Scientist: A glutamine near the start of the target chain stands out, since both chains of the starting antibody Fv reach it. The target is a minor tail protein from Omegavirus, possibly just one domain.

The target sequence is MIDRPVPQMVVVDHGTEAGIDWATCEAPLYGAINGYVRIPEGHPWHGLNYEEIYVEAPGGLTYSENGWIGFDTLHLGDYWPGMRQAGYGPPSFHDMEWDAGMVAEEARLLAQRVAEAAS

The starting heavy and light chains are VH: QVQLVQSGGGLVKPGGSLRLSCAASGFTLSENLMSWIRQAPGKGLEWVSDIAKGDDNAEYADFVKGRLTISRDNVKNSMYLHMNSLRVEDTAVYYCARLQEGFDVWGQGTLVTVSA VL: EIVMTQSPGTLSLSPGETATLSCRASQMVREIGLAWYQQRRGQAPRLLIYGASIRATDTPDRFRGSGSGTDFILTISRLEPEDFAVYYCQYYHHNRVTFGQGTKLEIK

Predicted starting complex, target first:
């Protein structure tokens, strides 16, 4: 059983990458999926606010709480199918059309970067 | 037609307890993120708590942790705000609301007055 | 911690005029998570705009939302008597909901 990165968000997928736990969660808006990585106790980033952490993530980090850091996928140019149903037009030529697997891949990459920062 | 109907509330002394109720019709509560939002007299809106879809996992505003608890009864299609150790500053109208693209459905509000 | 700051606190105008209400975030936010609400005296709030610029069901087209980054605007053209109310902006961020403190639009 994995602790939730965000208590009110359902976990869609999770795993461990390079010894670091990762998870993806259903965001409340537009069916989007967010990505999260757990910062172990003793890690240099443990307990830091995401604004104090420099690491690559889609659109940068936007979450740090409950021992997790994370990113969202609703930046300018990001597109989720739920946006069409909410009155946005179809994706533009330049939009990134996300799916859950893509977010999981980005969460695993973030986990690798967290592991590298420990060494 | 989609509707949230609230009940409960009233006058209570500091340290007291209350339970607020929010019943949904026209949609299934457990399929939506649901929230409590409050408004002190003459003041703005303040988020209190959320409850997750499908289970009892919840999040709370910092001022609330330990004193207020959100819950849901799927059989009654209702949610509750269990209020304990109430303080005078908890005096407010409490709204339940459903989150979609924004809070698109609101209850009518329930007044809670905490007074010595 | 994201704080939403609205200005002006009170705006006094006459019917038929155009109101411009501002909402500023303390850091860059996603316009897609930004919403506006109207609250008339004695009533629950009502969703007007979501995604910073998309009108909710039954929102008159004289209500327009715009902005990005940290600065967001609600414009109300050709003010009607029922538009004189309090307006709130709101942002949803992962595990938190934040409202602005409100702008009261009152009749002059």
């Amino acid at each position: 059983m994995i602790d939730r990165p965000v208590p009110q968000m359902v976990v869609v997928d999770h795993g461990t990458e390079a010894g670091i736990d990762w998870a993806t969660c259903e965001a409340p808006l537009y069916g989007a999926i967010n990505g999260y990585v757990r910062i172990p106790e003793g890690h240099p980033w443990h307990g830091l606010n995401y604004e104090e952490i420099y690491v690559e993530a889609p659109g940068g980090l936007t979450y740090s709480e409950n021992g997790w850091i994370g990113f969202d996928t609703l930046h300018l140019g990001d597109y989720w199918p739920g946006m069409r149903q909410a009155g946005y037009g179809p994706p533009s030529f330049h939009d990134m059309e996300w799916d859950a697997g893509m977010v999981a891949e980005e969460a695993r990459l973030l986990a690798q970067r967290v592991a590298e920062a420990a060494s | 037609q989609v509707q949230l109907v609230q009940s409960g509330g009233g006058l209570v002394k500091p340290g007291g307890s209350l339970r607020l109720s929010c019943a949904a019709s026209g949609f299934t509560l457990s399929e939506n993120l649901m929230s409590w939002i409050r408004q002190a007299p003459g003041k703005g809106l303040e988020w209190v708590s959320d409850i997750a879809k499908g289970d009892d996992n919840a999040e709370y505003a910092d001022f609330v942790k330990g004193r207020l608890t959100i819950s849901r009864d799927n059989v009654k299609n209702s949610m509750y705000l269990h209020m304990n150790s109430l303080r005078v500053e908890d005096t407010a109208v409490y709204y339940c609301a459903r989150l979609q693209e924004g809070f698109d459905v609101w209850g009518q509000g329930t007044l809670v007055t905490v007074s010595a | 911690e994201i704080v939403m700051t609205q200005s002006p606190g009170t705006l006094s105008l006459s019917p038929g005029e155009t109101a411009t209400l501002s909402c500023r975030a303390s850091q860059m936010v996603r316009e897609i998570g930004l919403a506006w609400y109207q609250q008339r005296r004695g009533q629950a709030p009502r969703l007007l705009i979501y995604g910073a610029s998309i009108r909710a069901t039954d929102t008159p087209d004289r209500f327009r939302g715009s902005g990005s980054g940290t600065d967001f605007i609600l414009t109300i053209s050709r003010l009607e008597p029922e538009d004189f109310a309090v307006y709130y902006c709101q942002y949803y961020h992962h595990n938190r909901v934040t409202f602005g403190q409100g702008t009261k639009l009152e009749i002059k």

What surrounds that glutamine?

Colleague: Numbering sequentially along each chain, it is target Gln8, hydrogen-bonded to heavy Asp50, light Tyr92 and the backbone of light Asn95. The site also includes charged residues and a nonpolar patch around target Leu29, Tyr30 and Leu74. All structures and binding effects here are computed from modelled interfaces, not measured.

Scientist: What happens with isoleucine in place of heavy Leu29?

Colleague: The variant ranks about level with the starting design, which stays. Neither side chain in this first heavy loop keeps a contact with the target, so exchanging the isomers probably changes little at the interface.

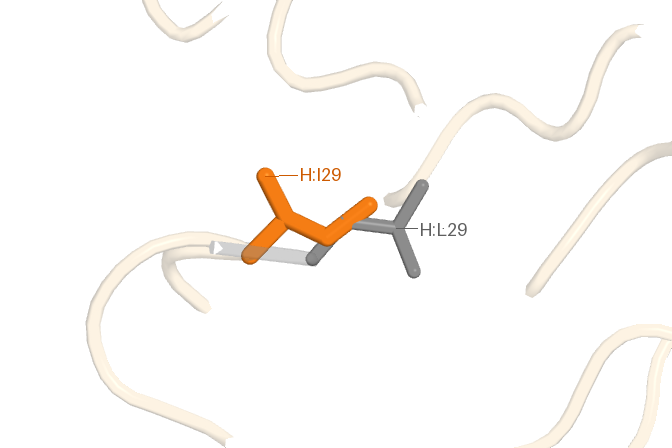
Isoleucine in place of heavy Leu29, with the old side chain gray and the new one orange; target residues, blue in the close-ups, are too distant to appear here. Only one of the repeated predictions is pictured each time, with dashes for its possible hydrogen bonds; the description keeps to bonds found in a majority of the models.

Scientist: And lysine in place of heavy Asn57, serine in place of light Gly33 and leucine in place of light Arg96, together?

Colleague: That ranks far lower and is dropped. Originally, heavy Asn57 lies against target Arg4, light Gly33 grazes target Leu29, and light Arg96 forms a salt bridge with target Glu65. The variant has no reliable placement, so its contacts are unknown. Lysine might repel the arginine and leucine cannot form the bridge, but no single substitution can be blamed.

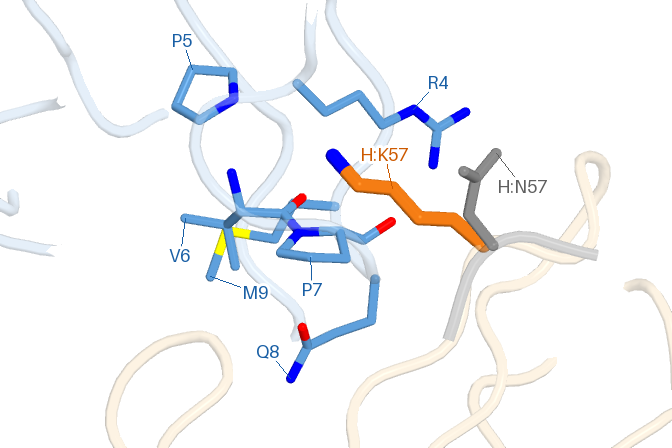
Lysine in place of heavy Asn57, overlaid on the earlier design's pose beside target Arg4 through Met9.

Scientist: What about just glutamate in place of light Gly33?

Colleague: It is predicted to boost binding, making this the best design so far. Where glycine only brushes target Leu29, glutamate rests against both Leu29 and Leu74. No salt bridge appears, so the benefit may come from its carbon stem filling space beside the leucines.

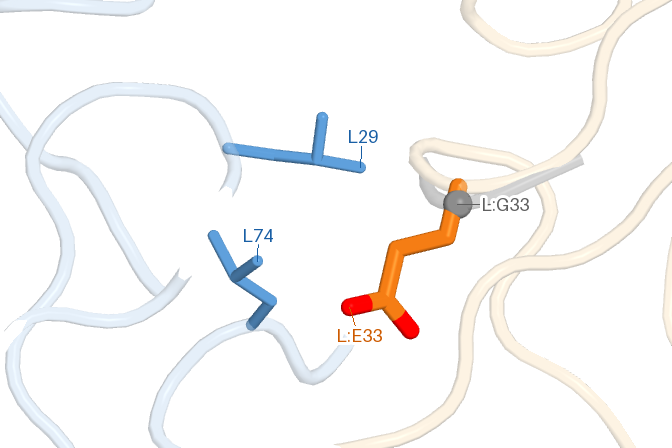
Glutamate in place of light Gly33, with target Leu29 and Leu74.

Scientist: Building on that, how do leucine in place of Ile32, alanine in place of Tyr50 and aspartate in place of Asn95 fare, all in the light chain?

Colleague: They are predicted to diminish binding sharply and are not kept. Leucine preserves isoleucine's backbone hydrogen bond to target Tyr30 and its fit among Tyr30, Leu74, Met83 and Tyr88. Alanine loses the framework tyrosine's contact with target Ala86, including a hydrogen bond to its backbone, and aspartate loses the hydrogen bond to target Glu65. Either loss could matter, and new bonds elsewhere, to target Tyr88 and Asn34, apparently don't compensate.

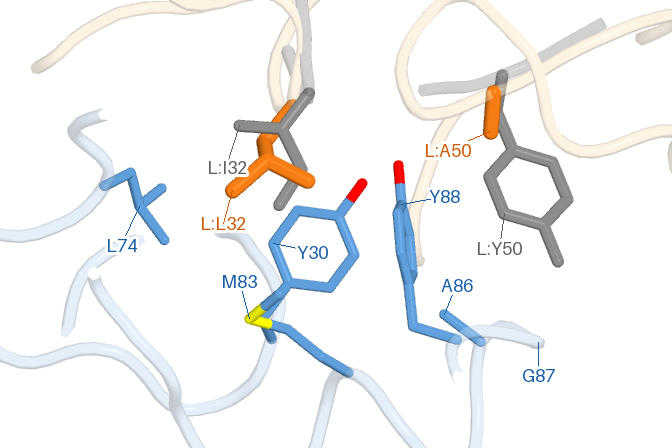
Leucine in place of light Ile32 and alanine in place of light Tyr50, near target Tyr30, Leu74, Met83, Ala86 and Tyr88.

Scientist: And aspartate in place of light Asn95 by itself?

Colleague: This variant ranks far lower, so asparagine stays. The backbone bond to target Gln8 and the contact with target Tyr63 survive, but the hydrogen bond to target Glu65 goes. So do light Arg96's salt bridge to Glu65 and light Tyr92's bond to Gln8. Asparagine can donate a hydrogen bond to a carboxylate, whereas aspartate brings another negative charge, which likely unsettles this corner.

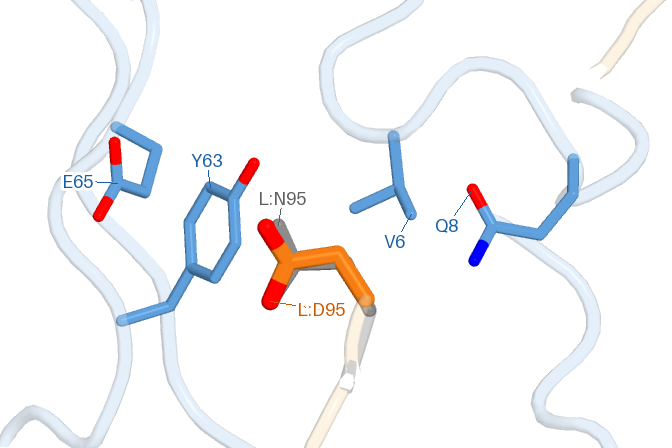
Aspartate in place of light Asn95, with target Val6, Gln8, Tyr63 and Glu65.

Scientist: What comes of lysine in place of Arg30, valine in place of Ile32 and asparagine in place of Tyr92, again all light?

Colleague: Predicted binding diminishes greatly, and none carries forward. Lysine keeps the salt bridge to target Asp72 but not the hydrogen bond to target His75. Valine keeps isoleucine's partners. Asparagine gives up tyrosine's bond to target Gln8 and only skims target Pro28, where the ring sat. Light Asn95 also lets go of target Tyr63 and Glu65. The shorter side chains may hold the site less well, but their effects can't be separated.

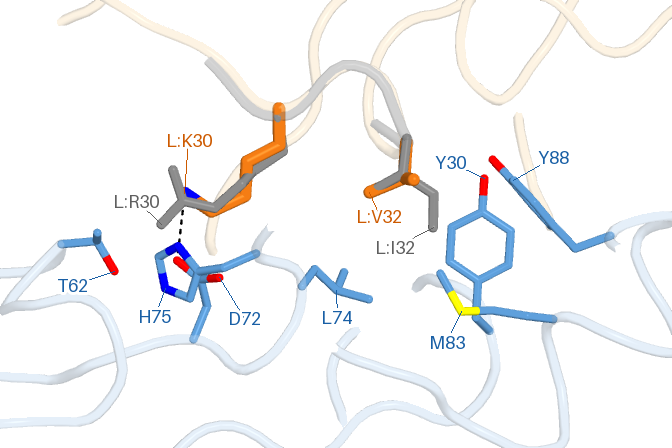
Valine in place of light Ile32 and lysine in place of light Arg30, near target Tyr30, Asp72, Leu74, His75, Met83 and Tyr88.

Scientist: How about leucine in place of light Gln27?

Colleague: The ranking hardly moves, and the best design so far stands. Glutamine hydrogen-bonds to target Tyr50, while leucine merely brushes target Glu51. That bond seems to be worth little, perhaps because water can satisfy the same groups.

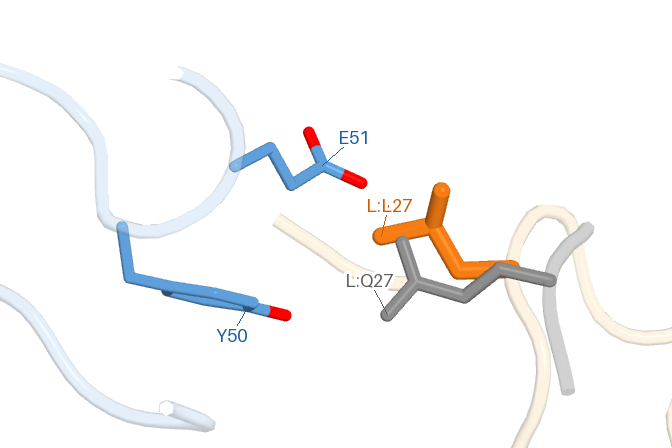
Leucine in place of light Gln27, with target Tyr50 and Glu51.

Scientist: And leucine in place of heavy Asp50?

Colleague: It ranks far lower, so aspartate remains. Aspartate nestles against target Gln8 and hydrogen-bonds to it, which leucine's side chain cannot do. The variant's pose is too uncertain to read, but leaving the glutamine's amide without that partner is a plausible cause.

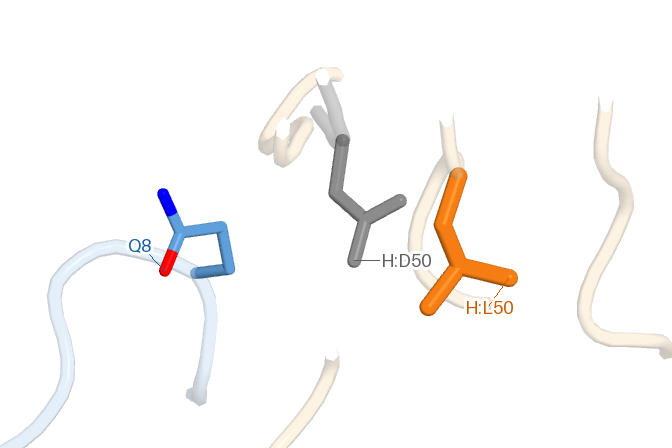
Leucine in place of heavy Asp50, with target Gln8.

Scientist: What does phenylalanine in place of heavy Ala52 do?

Colleague: It is predicted to diminish binding and is set aside. Alanine touches target Gln8, and the ring also reaches target Glu26, Ala27 and Pro28. However, heavy Asp55 loses its salt bridge to target Arg4, heavy Asp50 fits less closely against Gln8, and light Tyr92 loses its bond there. The added bulk seems to displace more useful interactions than it makes.

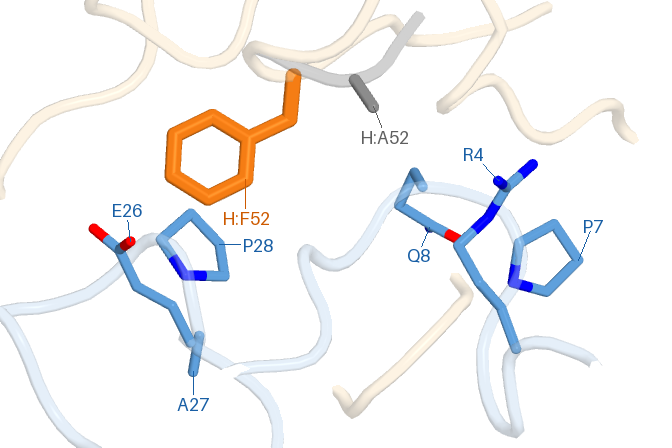
Phenylalanine in place of heavy Ala52, near target Gln8, Glu26, Ala27 and Pro28.

Scientist: And asparagine in place of heavy Leu99?

Colleague: The variant ranks lower, so leucine is retained. From the third heavy loop, leucine covers target Pro28 and Leu29, whereas asparagine scarcely reaches Pro28. Light Ile32 also loses touch with target Tyr88. Despite some new contacts elsewhere, a polar amide probably suits this greasy surface less well.

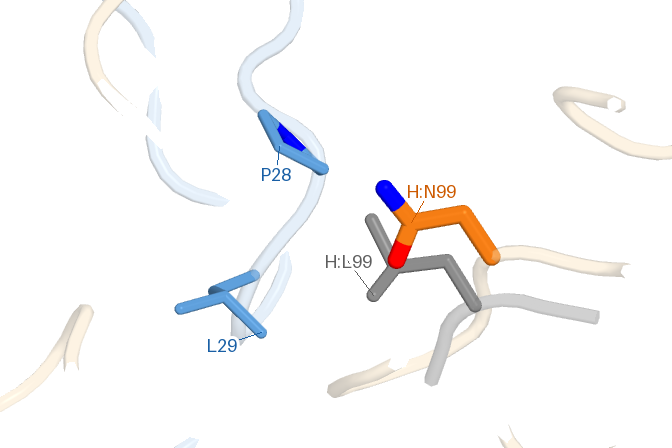
Asparagine in place of heavy Leu99, with target Pro28 and Leu29.

Scientist: How does glutamate in place of heavy Lys53 compare?

Colleague: It ranks far below the best design so far and is discarded. Lysine forms a salt bridge with target Glu26, and the substitution puts a negative charge beside that same carboxylate. Turning attraction into repulsion is the likely explanation.

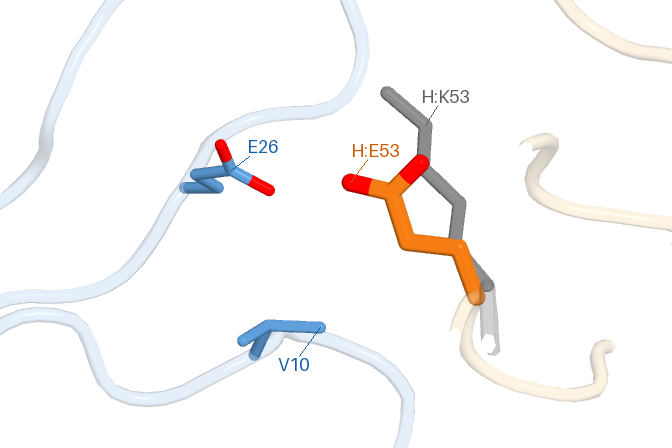
Glutamate in place of heavy Lys53, with target Val10 and Glu26.

Scientist: What about lysine in place of light Ile54?

Colleague: That ranks higher and becomes the best design so far. Like isoleucine, lysine lies along target Tyr88, but it adds a hydrogen bond to the backbone of target Gly87. A long carbon stem with a donor at its tip seems to suit this loop. Light His93 also shifts from target Thr62 to Asp72, so the gain may not be entirely local.

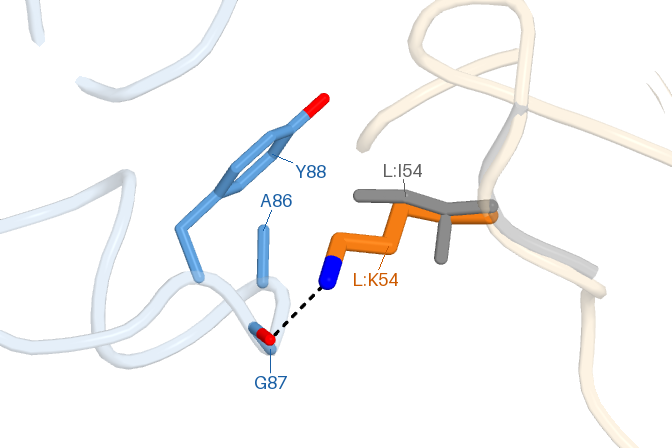
Lysine in place of light Ile54, with target Ala86, Gly87 and Tyr88.

Scientist: With that lysine in, what follows from asparagine in place of heavy Gly102?

Colleague: Binding is predicted to diminish steeply, so glycine stays. Glycine just grazes target Leu29, and asparagine holds no contact. Nearby, heavy Leu99 leaves target Leu29, and heavy Glu101 trades its contact with target Ala86 for a bond to the target Tyr30 backbone. Glycine may allow a loop shape that asparagine disturbs, though the contacts don't fully account for so large a drop.

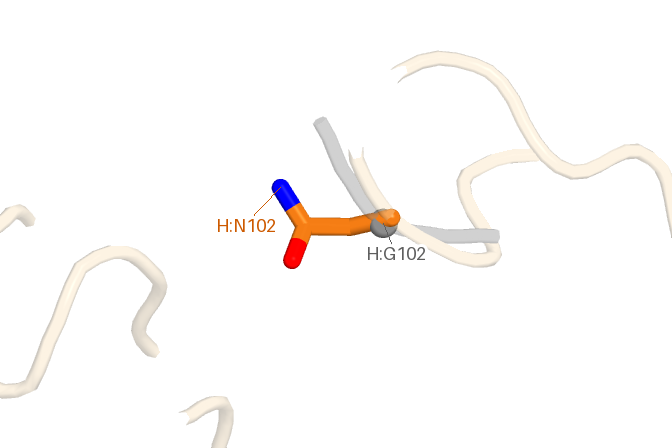
Asparagine in place of heavy Gly102, with no target residue near enough to draw.

Scientist: And tyrosine in place of heavy Asn57, threonine in place of heavy Ala58 and arginine in place of light Lys54?

Colleague: Together they rank far lower and are not adopted. Tyrosine still meets target Arg4, and threonine, like alanine, only brushes target Pro7. Arginine keeps lysine's interactions with target Gly87 and Tyr88, sitting more snugly against the glycine. These contacts don't explain the result.

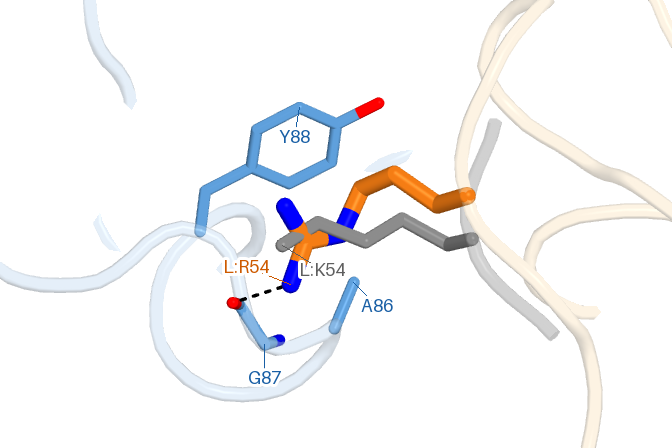
Arginine in place of light Lys54, with target Ala86, Gly87 and Tyr88.

Scientist: What about alanine in place of heavy Glu101, glutamine in place of heavy Phe103 and leucine in place of light Glu33?

Colleague: The combination is predicted to boost binding, and all three are kept. Alanine stays against target Tyr30 but loses Ala86, and heavy position 103 has no lasting target contact either way. Leucine adds target Tyr30 to glutamate's contacts with Leu29 and Leu74. Meanwhile, heavy Leu99 comes away from target Pro28 and Leu29, and light Tyr92 loses its bond to target Gln8. Removing charges beside a nonpolar patch may outweigh those losses, but the credit belongs to the set.

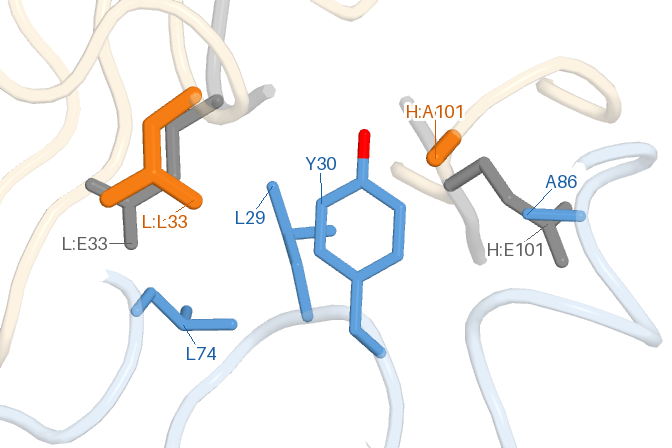
Leucine in place of light Glu33 and alanine in place of heavy Glu101, with target Leu29, Tyr30, Leu74 and Ala86.

Scientist: Which design is best overall?

Colleague: That last variant, which ranks far higher than the start and has a confidently predicted interface. It carries heavy Ala101 and Gln103 with light Leu33 and Lys54.

Its sequences are VH: QVQLVQSGGGLVKPGGSLRLSCAASGFTLSENLMSWIRQAPGKGLEWVSDIAKGDDNAEYADFVKGRLTISRDNVKNSMYLHMNSLRVEDTAVYYCARLQAGQDVWGQGTLVTVSA VL: EIVMTQSPGTLSLSPGETATLSCRASQMVREILLAWYQQRRGQAPRLLIYGASKRATDTPDRFRGSGSGTDFILTISRLEPEDFAVYYCQYYHHNRVTFGQGTKLEIK

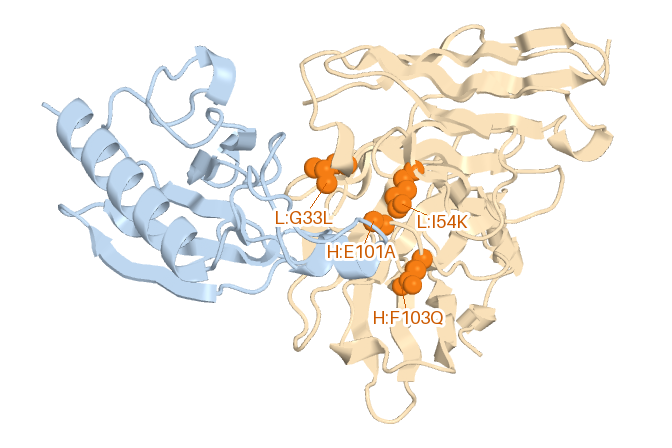
The final complex, with the target pale blue, the binder pale orange and side chains that differ from the start as orange spheres.

Scientist: So what does this target want from a binder?

Colleague: The predictions favor polar partners for target Gln8 and Glu65, supplied by heavy Asp50 and light Asn95, and a positive charge at heavy position 53 facing target Glu26. The best design also keeps salt bridges from heavy Asp55, light Arg30 and light Arg96 to target Arg4, Asp72 and Glu65, respectively, though no variant changes these alone.

Around target Leu29, Tyr30 and Leu74, they favor carbon-rich side chains, as in light Ile32 and Leu33, and beside target Gly87 and Tyr88, lysine at light position 54. They disfavor acids at heavy 53 or light 95, leucine at heavy 50, a bulky ring at heavy 52, and asparagine in place of heavy Leu99 or Gly102.